The target was a type II toxin-antitoxin system RelE/ParE family toxin.

Target sequence: MPRHKDVVFVGSALRDLRAFPEDARRAAGFQLDLLQQGEQPYDCRSVKTIGPGVFEIRIHEDSGAFRVFYVVRRPAVIYVLHAVRKTTRKTEARDIELARARYQEAGSRHD

Starting binder: SDDEDENSPEYKKRYAEFKKKEKEYYAEMAKLILSGKLDIKEFREWFPKDDSEAQALLKKAKQ

Predicted complex (target, then binder):
């Protein structure tokens, strides 16, 4: 039986996720649970500019557009690097830089 | 682009299917909590105190 993966929120990622409107927050929670089960999120894309194995969950609700950046590390830990409400269609440089800093922080942990 | 994909009939159908599964997921989680088969602590991050719908599900599960 595969293990259920743990979720670790880096920096302020949990606070930022909790600040999402309810509809976006529930969509994020379900997709992160899919990851914990070893399934694929409904709508995710690779974000190689942050680092190898980094993906973004893409969330589009009536309340707006949102992104949740994550990486899966061994032994089966999901690091949530950054949760953000999009103000433009492009991922902003500040979000990339923040997620990359947290990616490096997660990589320095015992995984 | 991301917004253009949202207007296609194919995207709207897949989104509707996803939202149905999401609703079923949260309903199933609430049932498991009600029956004592799921540890609420494992799902605290998905049932935050400032989400009134989530807290209503947890309160119902504890009764």

All structures and changes in binding described here were predicted by computation, and none was measured.

## Variant 1: Ser1Asn + Pro48Phe

Both edits lay in binder loops, where Ser1 grazed target Arg89 and Pro48 rested on target Arg25. Computed binding went up, and the variant became the incumbent. Asn1 made no lasting contact and Phe48 only brushed target Arg18, but target Arg25 gained a hydrogen bond from the backbone of binder Phe47 and switched its salt bridge from binder Asp51 to Glu53. Removing proline may have let the loop settle, though neither edit was tested alone.

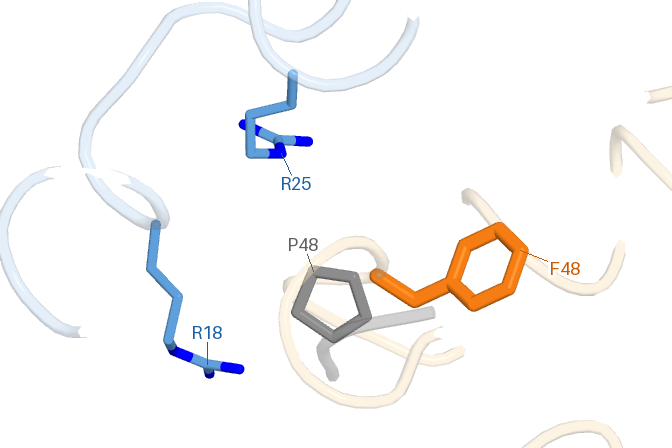
Pro48Phe, with the old side chain in gray, the new one in orange and target Arg18 and Arg25 in blue. The close-ups each come from a single predicted structure, whose polar contacts are dashed; a bond that most other predictions lack is treated as absent in the text.

## Variant 2: Glu22Lys

In the binder's first helix, Glu22 lay against target Arg26 and Phe30, near the like charge of target Glu61. Predicted binding was about the same, and the incumbent stayed. Lys22 formed a salt bridge with Glu61 and a hydrogen bond to the target's Asp23 backbone. However, binder Lys19 lost its own bridge to Glu61, and binder Arg14 and Tyr15 lost contacts with target Tyr42, perhaps cancelling the gain.

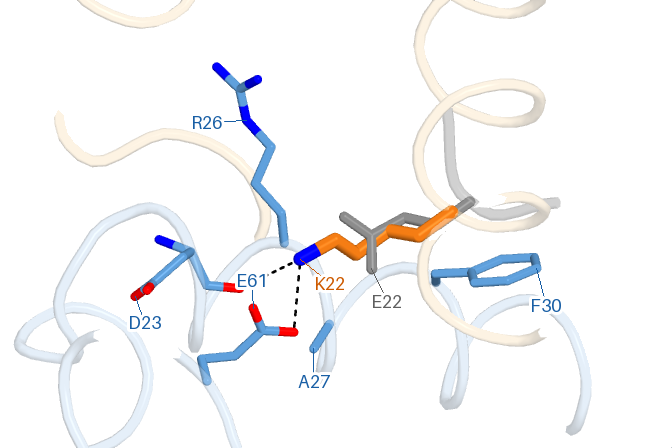
Glu22Lys beside target Asp23, Arg26, Ala27, Phe30 and Glu61.

## Variant 3: Asp2Glu + Glu6Trp

In the binder's N-terminal loop, Asp2 lightly touched target Arg58 and Arg89, and Glu6 grazed target His60. Computed binding held level, so neither edit was kept. Trp6 lay against His60, but binder Tyr11 and Tyr15 lost their hydrogen bonds to that residue, which suggested an even trade.

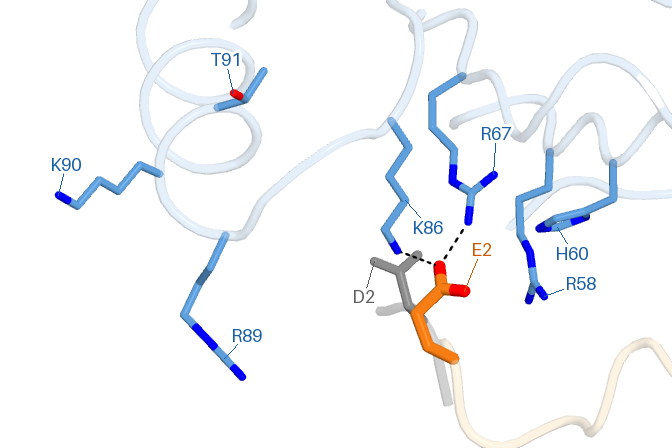
Asp2Glu with target residues including Arg58, His60 and Arg89.

## Variant 4: Arg44Ile + Lys49Pro

Arg44, in the binder's second helix, made a salt bridge with target Asp33 and a hydrogen bond to target Gln36. In the following loop, Lys49 lay against the similarly charged target Arg25. The variant was predicted to bind more weakly and was dropped. Ile44 had no stable partner, Pro49 only grazed target Arg18, and binder Glu53 lost its bridge to Arg25. Lost polar contacts or a stiffer loop could have contributed.

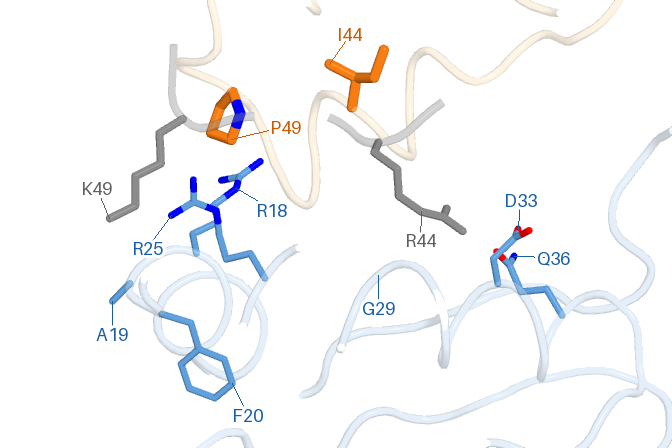
Arg44Ile + Lys49Pro near target Arg18, Arg25, Asp33 and Gln36.

## Variant 5: Asp2Glu + Arg14Met + Trp46Lys

Binder Asp2 skimmed target Arg58 and Arg89, and Arg14, in the first helix, contacted target Tyr42. Trp46, in the second, covered the target's hydrophobic Phe9, Leu17 and Leu32. Predicted binding changed little, and the incumbent remained. Lys46 left that patch for a hydrogen bond to target Gln36, while Met14 lay against target Tyr42 and Asp43, and Glu2 reached target Arg45. These contacts may have offset the loss of the tryptophan.

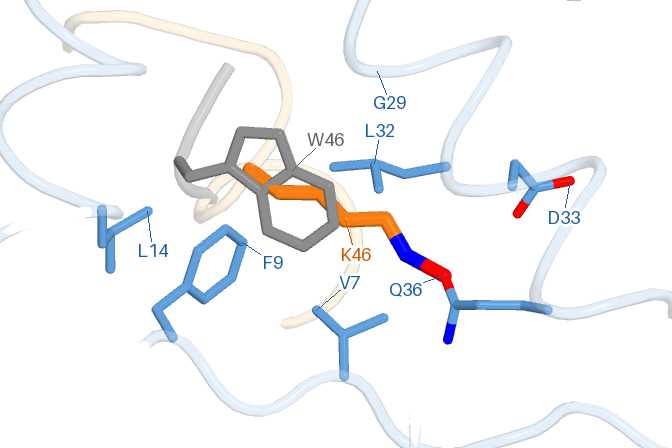
Trp46Lys with target Phe9, Leu14, Leu32 and Gln36.

## Variant 6: Glu22Ala + Arg44Ile

Binder Glu22 rested on target Arg26 and Phe30, and binder Arg44 held target Asp33 and Gln36. Computed binding fell sharply, and the edits were discarded. No reliable bound arrangement emerged, so contacts could not explain the result. Removing contacts from both helices at once may have been too costly.

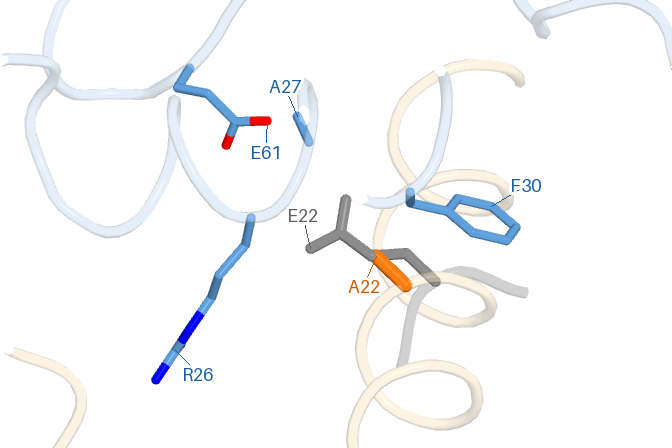
The Glu22Ala site with target Arg26, Ala27, Phe30 and Glu61.

## Variant 7: Arg44Met + Glu45Phe

In the binder's second helix, Arg44 engaged target Asp33 and Gln36, and the backbone of Glu45 hydrogen-bonded to target Arg18. The variant was predicted to bind about as tightly as the incumbent and was not adopted. Met44 settled on target Gly29, and Phe45 kept the backbone bond, which needs no particular side chain. The salt bridge from position 44 thus appeared dispensable.

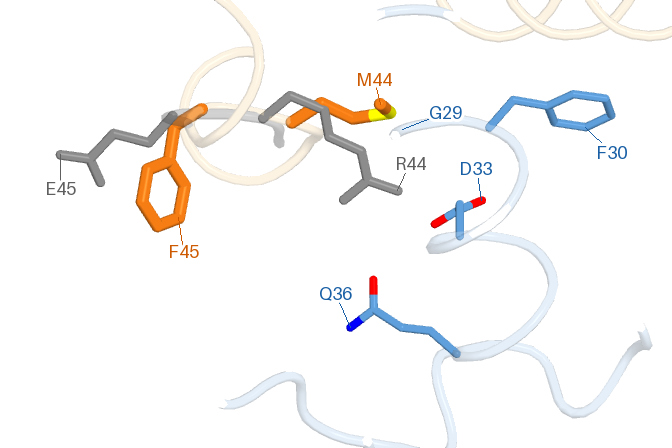
Arg44Met + Glu45Phe near target Gly29, Phe30, Asp33 and Gln36.

## Variant 8: Arg44Leu + Phe47Asn

Binder Arg44 bonded to target Asp33 and Gln36, while Phe47, a helical turn later, met target Arg25 through packing and a backbone hydrogen bond. Computed binding was essentially unchanged, and the incumbent stood. The backbone of Leu44 bonded to target Arg18, and Asn47 made only glancing contacts. Methionine and leucine suit helices better than the β-branched isoleucine, which might explain the pattern at position 44, although each came with another edit.

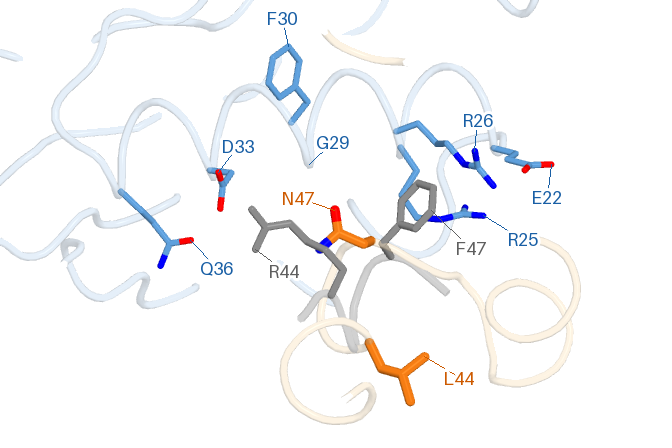
Arg44Leu + Phe47Asn with target Arg25, Gly29, Asp33 and Gln36.

## Variant 9: Phe47Arg + Lys49Leu

Binder Phe47 and Lys49 both leaned on target Arg25, the lysine bringing two positive charges together. This variant was predicted to bind more tightly and became the incumbent. The binder shifted, and Arg47 formed a salt bridge with target Asp33 and hydrogen bonds to target Gln36 and the Gly29 backbone. Leu49 touched little, but binder Phe48 now reached target Phe9, Leu14 and Leu17. Burial of that ring, the new polar bonds and relief of repulsion were all plausible contributors.

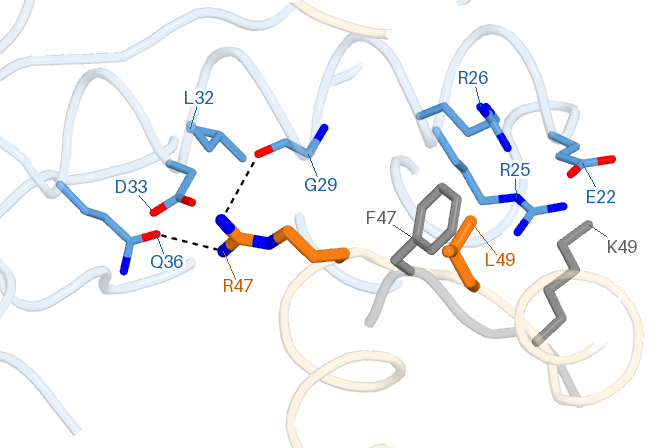
Phe47Arg + Lys49Leu beside target Arg25, Gly29, Asp33 and Gln36.

## Variant 10: Glu22Lys

Binder Glu22 still lay on target Arg26 and Phe30, close to target Glu61. Computed binding rose, and the edit was carried forward. Lys22 again paired with Glu61 and bonded to the target's Asp23 backbone. This time binder Lys19, on losing Glu61, found target Asp62. The extra salt bridge may explain why an edit that was neutral in variant 2 helped here.

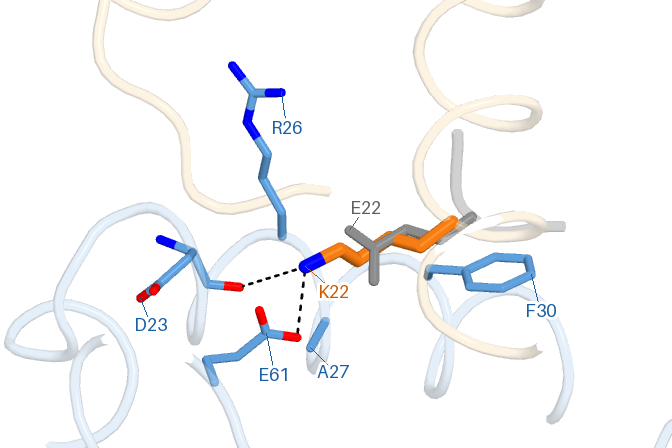
Glu22Lys among target Asp23, Arg26, Ala27, Phe30 and Glu61.

## Variant 11: Glu42Ala + Phe48Thr

Glu42, in the binder's second helix, had no lasting target contact, while binder Phe48 nestled among target Phe9, Leu14, Leu17, Arg25, Gly29 and Leu32. The variant was predicted to bind much more weakly and was rejected. Thr48 retained only Leu17 and Arg25, binder Arg47 lost its hydrogen bonds to target Gly29 and Gln36, and Ala42 grazed target Arg3. Small, polar threonine probably left the hydrophobic patch poorly covered, though its effect was not isolated.

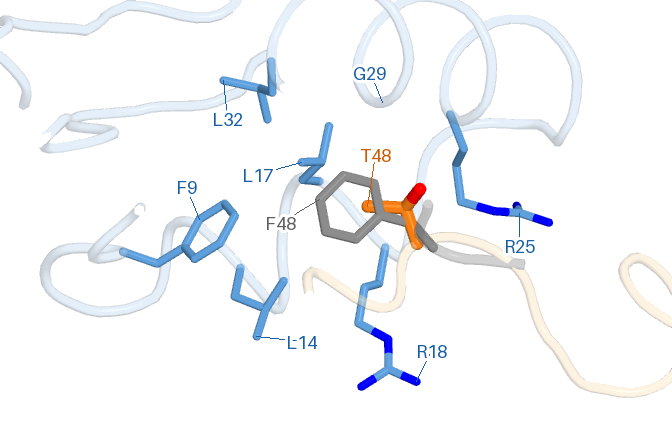
Phe48Thr with target Phe9, Leu14, Leu17, Arg25 and Leu32.

## Variant 12: Tyr15Phe + Phe48Met

Tyr15, in the binder's first helix, hydrogen-bonded to the target's His60 backbone, and Phe48 occupied the hydrophobic patch. Computed binding went down, leaving the incumbent in place. Lacking the hydroxyl, Phe15 only brushed His60. Met48 reached target Leu14 and Leu17 but missed Phe9, Gly29 and Leu32. Either loss could have accounted for the decline.

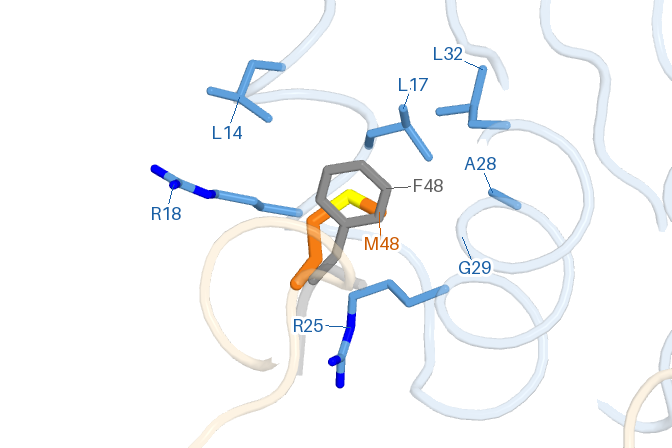
Phe48Met near target Leu14, Leu17, Arg18, Arg25 and Leu32.

## Variant 13: Lys21Gly + Arg47Asn + Asp50Asn

Binder Lys21, in the first helix, rested on target Phe30. Arg47 held target Gly29, Asp33 and Gln36, and the binder's loop residue Asp50 grazed target Arg25. Predicted binding tightened, making this the incumbent. All three new residues touched the target only lightly. Farther away, binder Glu4 gained a salt bridge with target Arg45, but other contacts were lost, and the interface offered no clear explanation for the improvement.

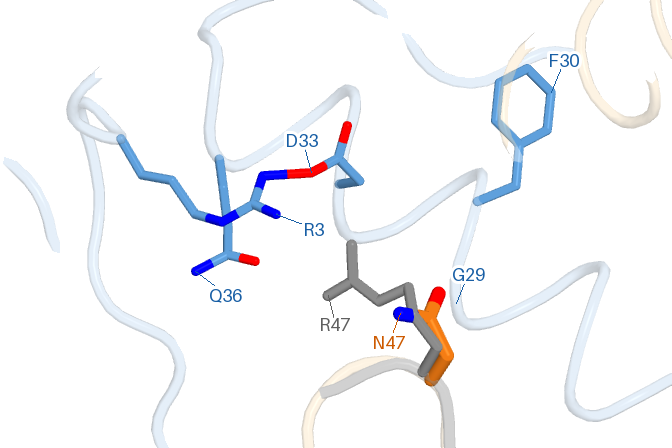
Arg47Asn with target Arg3, Gly29, Phe30, Asp33 and Gln36.

## Variant 14: Glu4Asp + Glu53Tyr

Binder Glu4 paired with target Arg45, and Glu53, in the third helix, with target Arg25, although each also sat near an acidic target residue. The variant was predicted to bind more weakly and was set aside. Asp4 bridged to target Arg58 and Arg67 instead, and Tyr53 lay on target Arg26. Losing the charge pair with Arg25 was one possible cause.

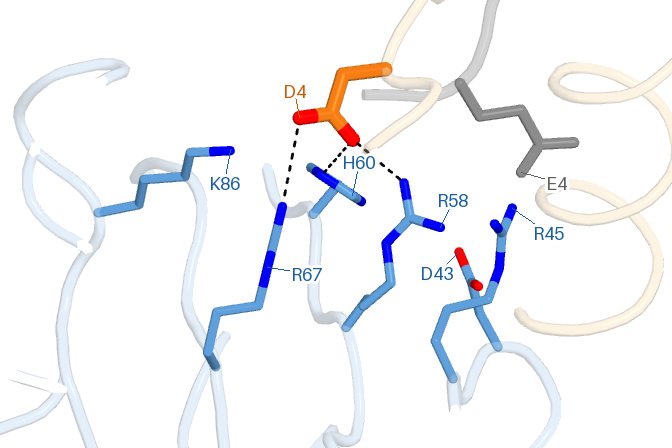
Glu4Asp near target Asp43, Arg45, Arg58 and Arg67.

## Variant 15: Glu45Lys

Binder Glu45 by now had no persistent contact with the target. Computed binding stayed about level, and the edit was not kept. Lys45 found no partner either, which probably explained why reversing the charge mattered so little.

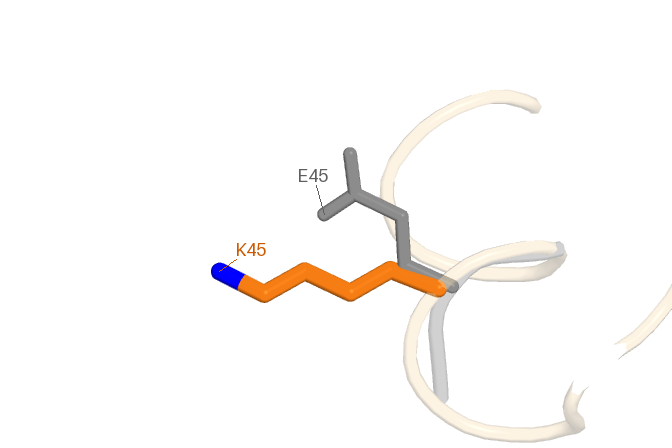
Glu45Lys, with no target residue near enough to show.

## Variant 16: Asn1Ser + Asp2Glu

Binder Asn1 brushed target Arg89, while Asp2 bonded through its backbone to target Arg58 and sat near target Glu56 and Glu92. Predicted binding hardly moved, and the incumbent was retained. Ser1 had no regular partner, and the backbone of Glu2 bonded to target Arg45, suggesting that this tail could adopt several comparable positions.

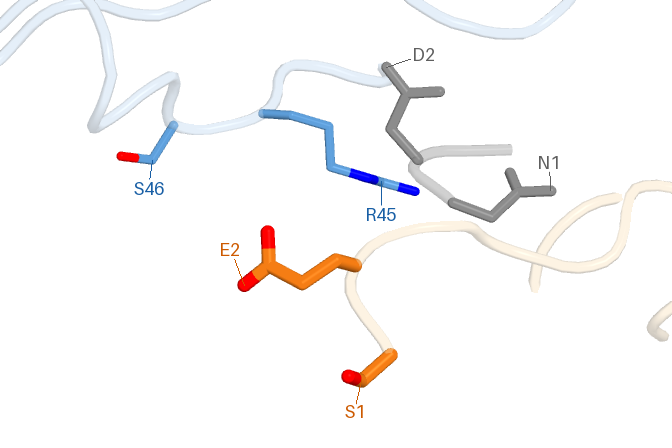
Asn1Ser + Asp2Glu near target Arg45 and Ser46, with the old binder overlaid on the new pose.

## The final design

Variant 13 was the best overall and was predicted to bind far more tightly than the starting binder. It carried Ser1Asn + Lys21Gly + Glu22Lys + Phe47Asn + Pro48Phe + Lys49Leu + Asp50Asn.

Final sequence: NDDEDENSPEYKKRYAEFKKGKKEYYAEMAKLILSGKLDIKEFREWNFLNDSEAQALLKKAKQ

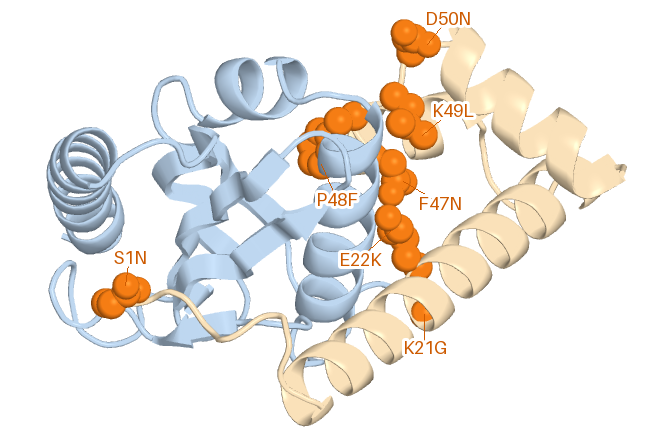
The final complex, with the target in pale blue, the binder in pale orange and side chains that differ from the start as orange spheres.

The predictions favored a large aromatic side chain at binder position 48, where phenylalanine covered target Phe9, Leu14, Leu17 and Leu32. They also favored lysine at position 22, opposite target Glu61. This was the only edit to help on its own, and it did so only after the binder had shifted.

Along the binder's first helix, the aromatic Phe18, Tyr25 and Tyr26 lined the target's surface around Arg26 and Phe30, though they were never varied. Paired edits gave tentative support for keeping binder Tyr15, with its hydroxyl, at target His60, an acidic residue at position 53 facing target Arg25, and an uncharged leucine at 49. Binder positions 1, 2, 45 and 47 accepted varied side chains.

The predictions disfavored variants with threonine or methionine at binder position 48, isoleucine at 44, alanine at 22 or proline at 49, although each of these was tested only alongside another edit.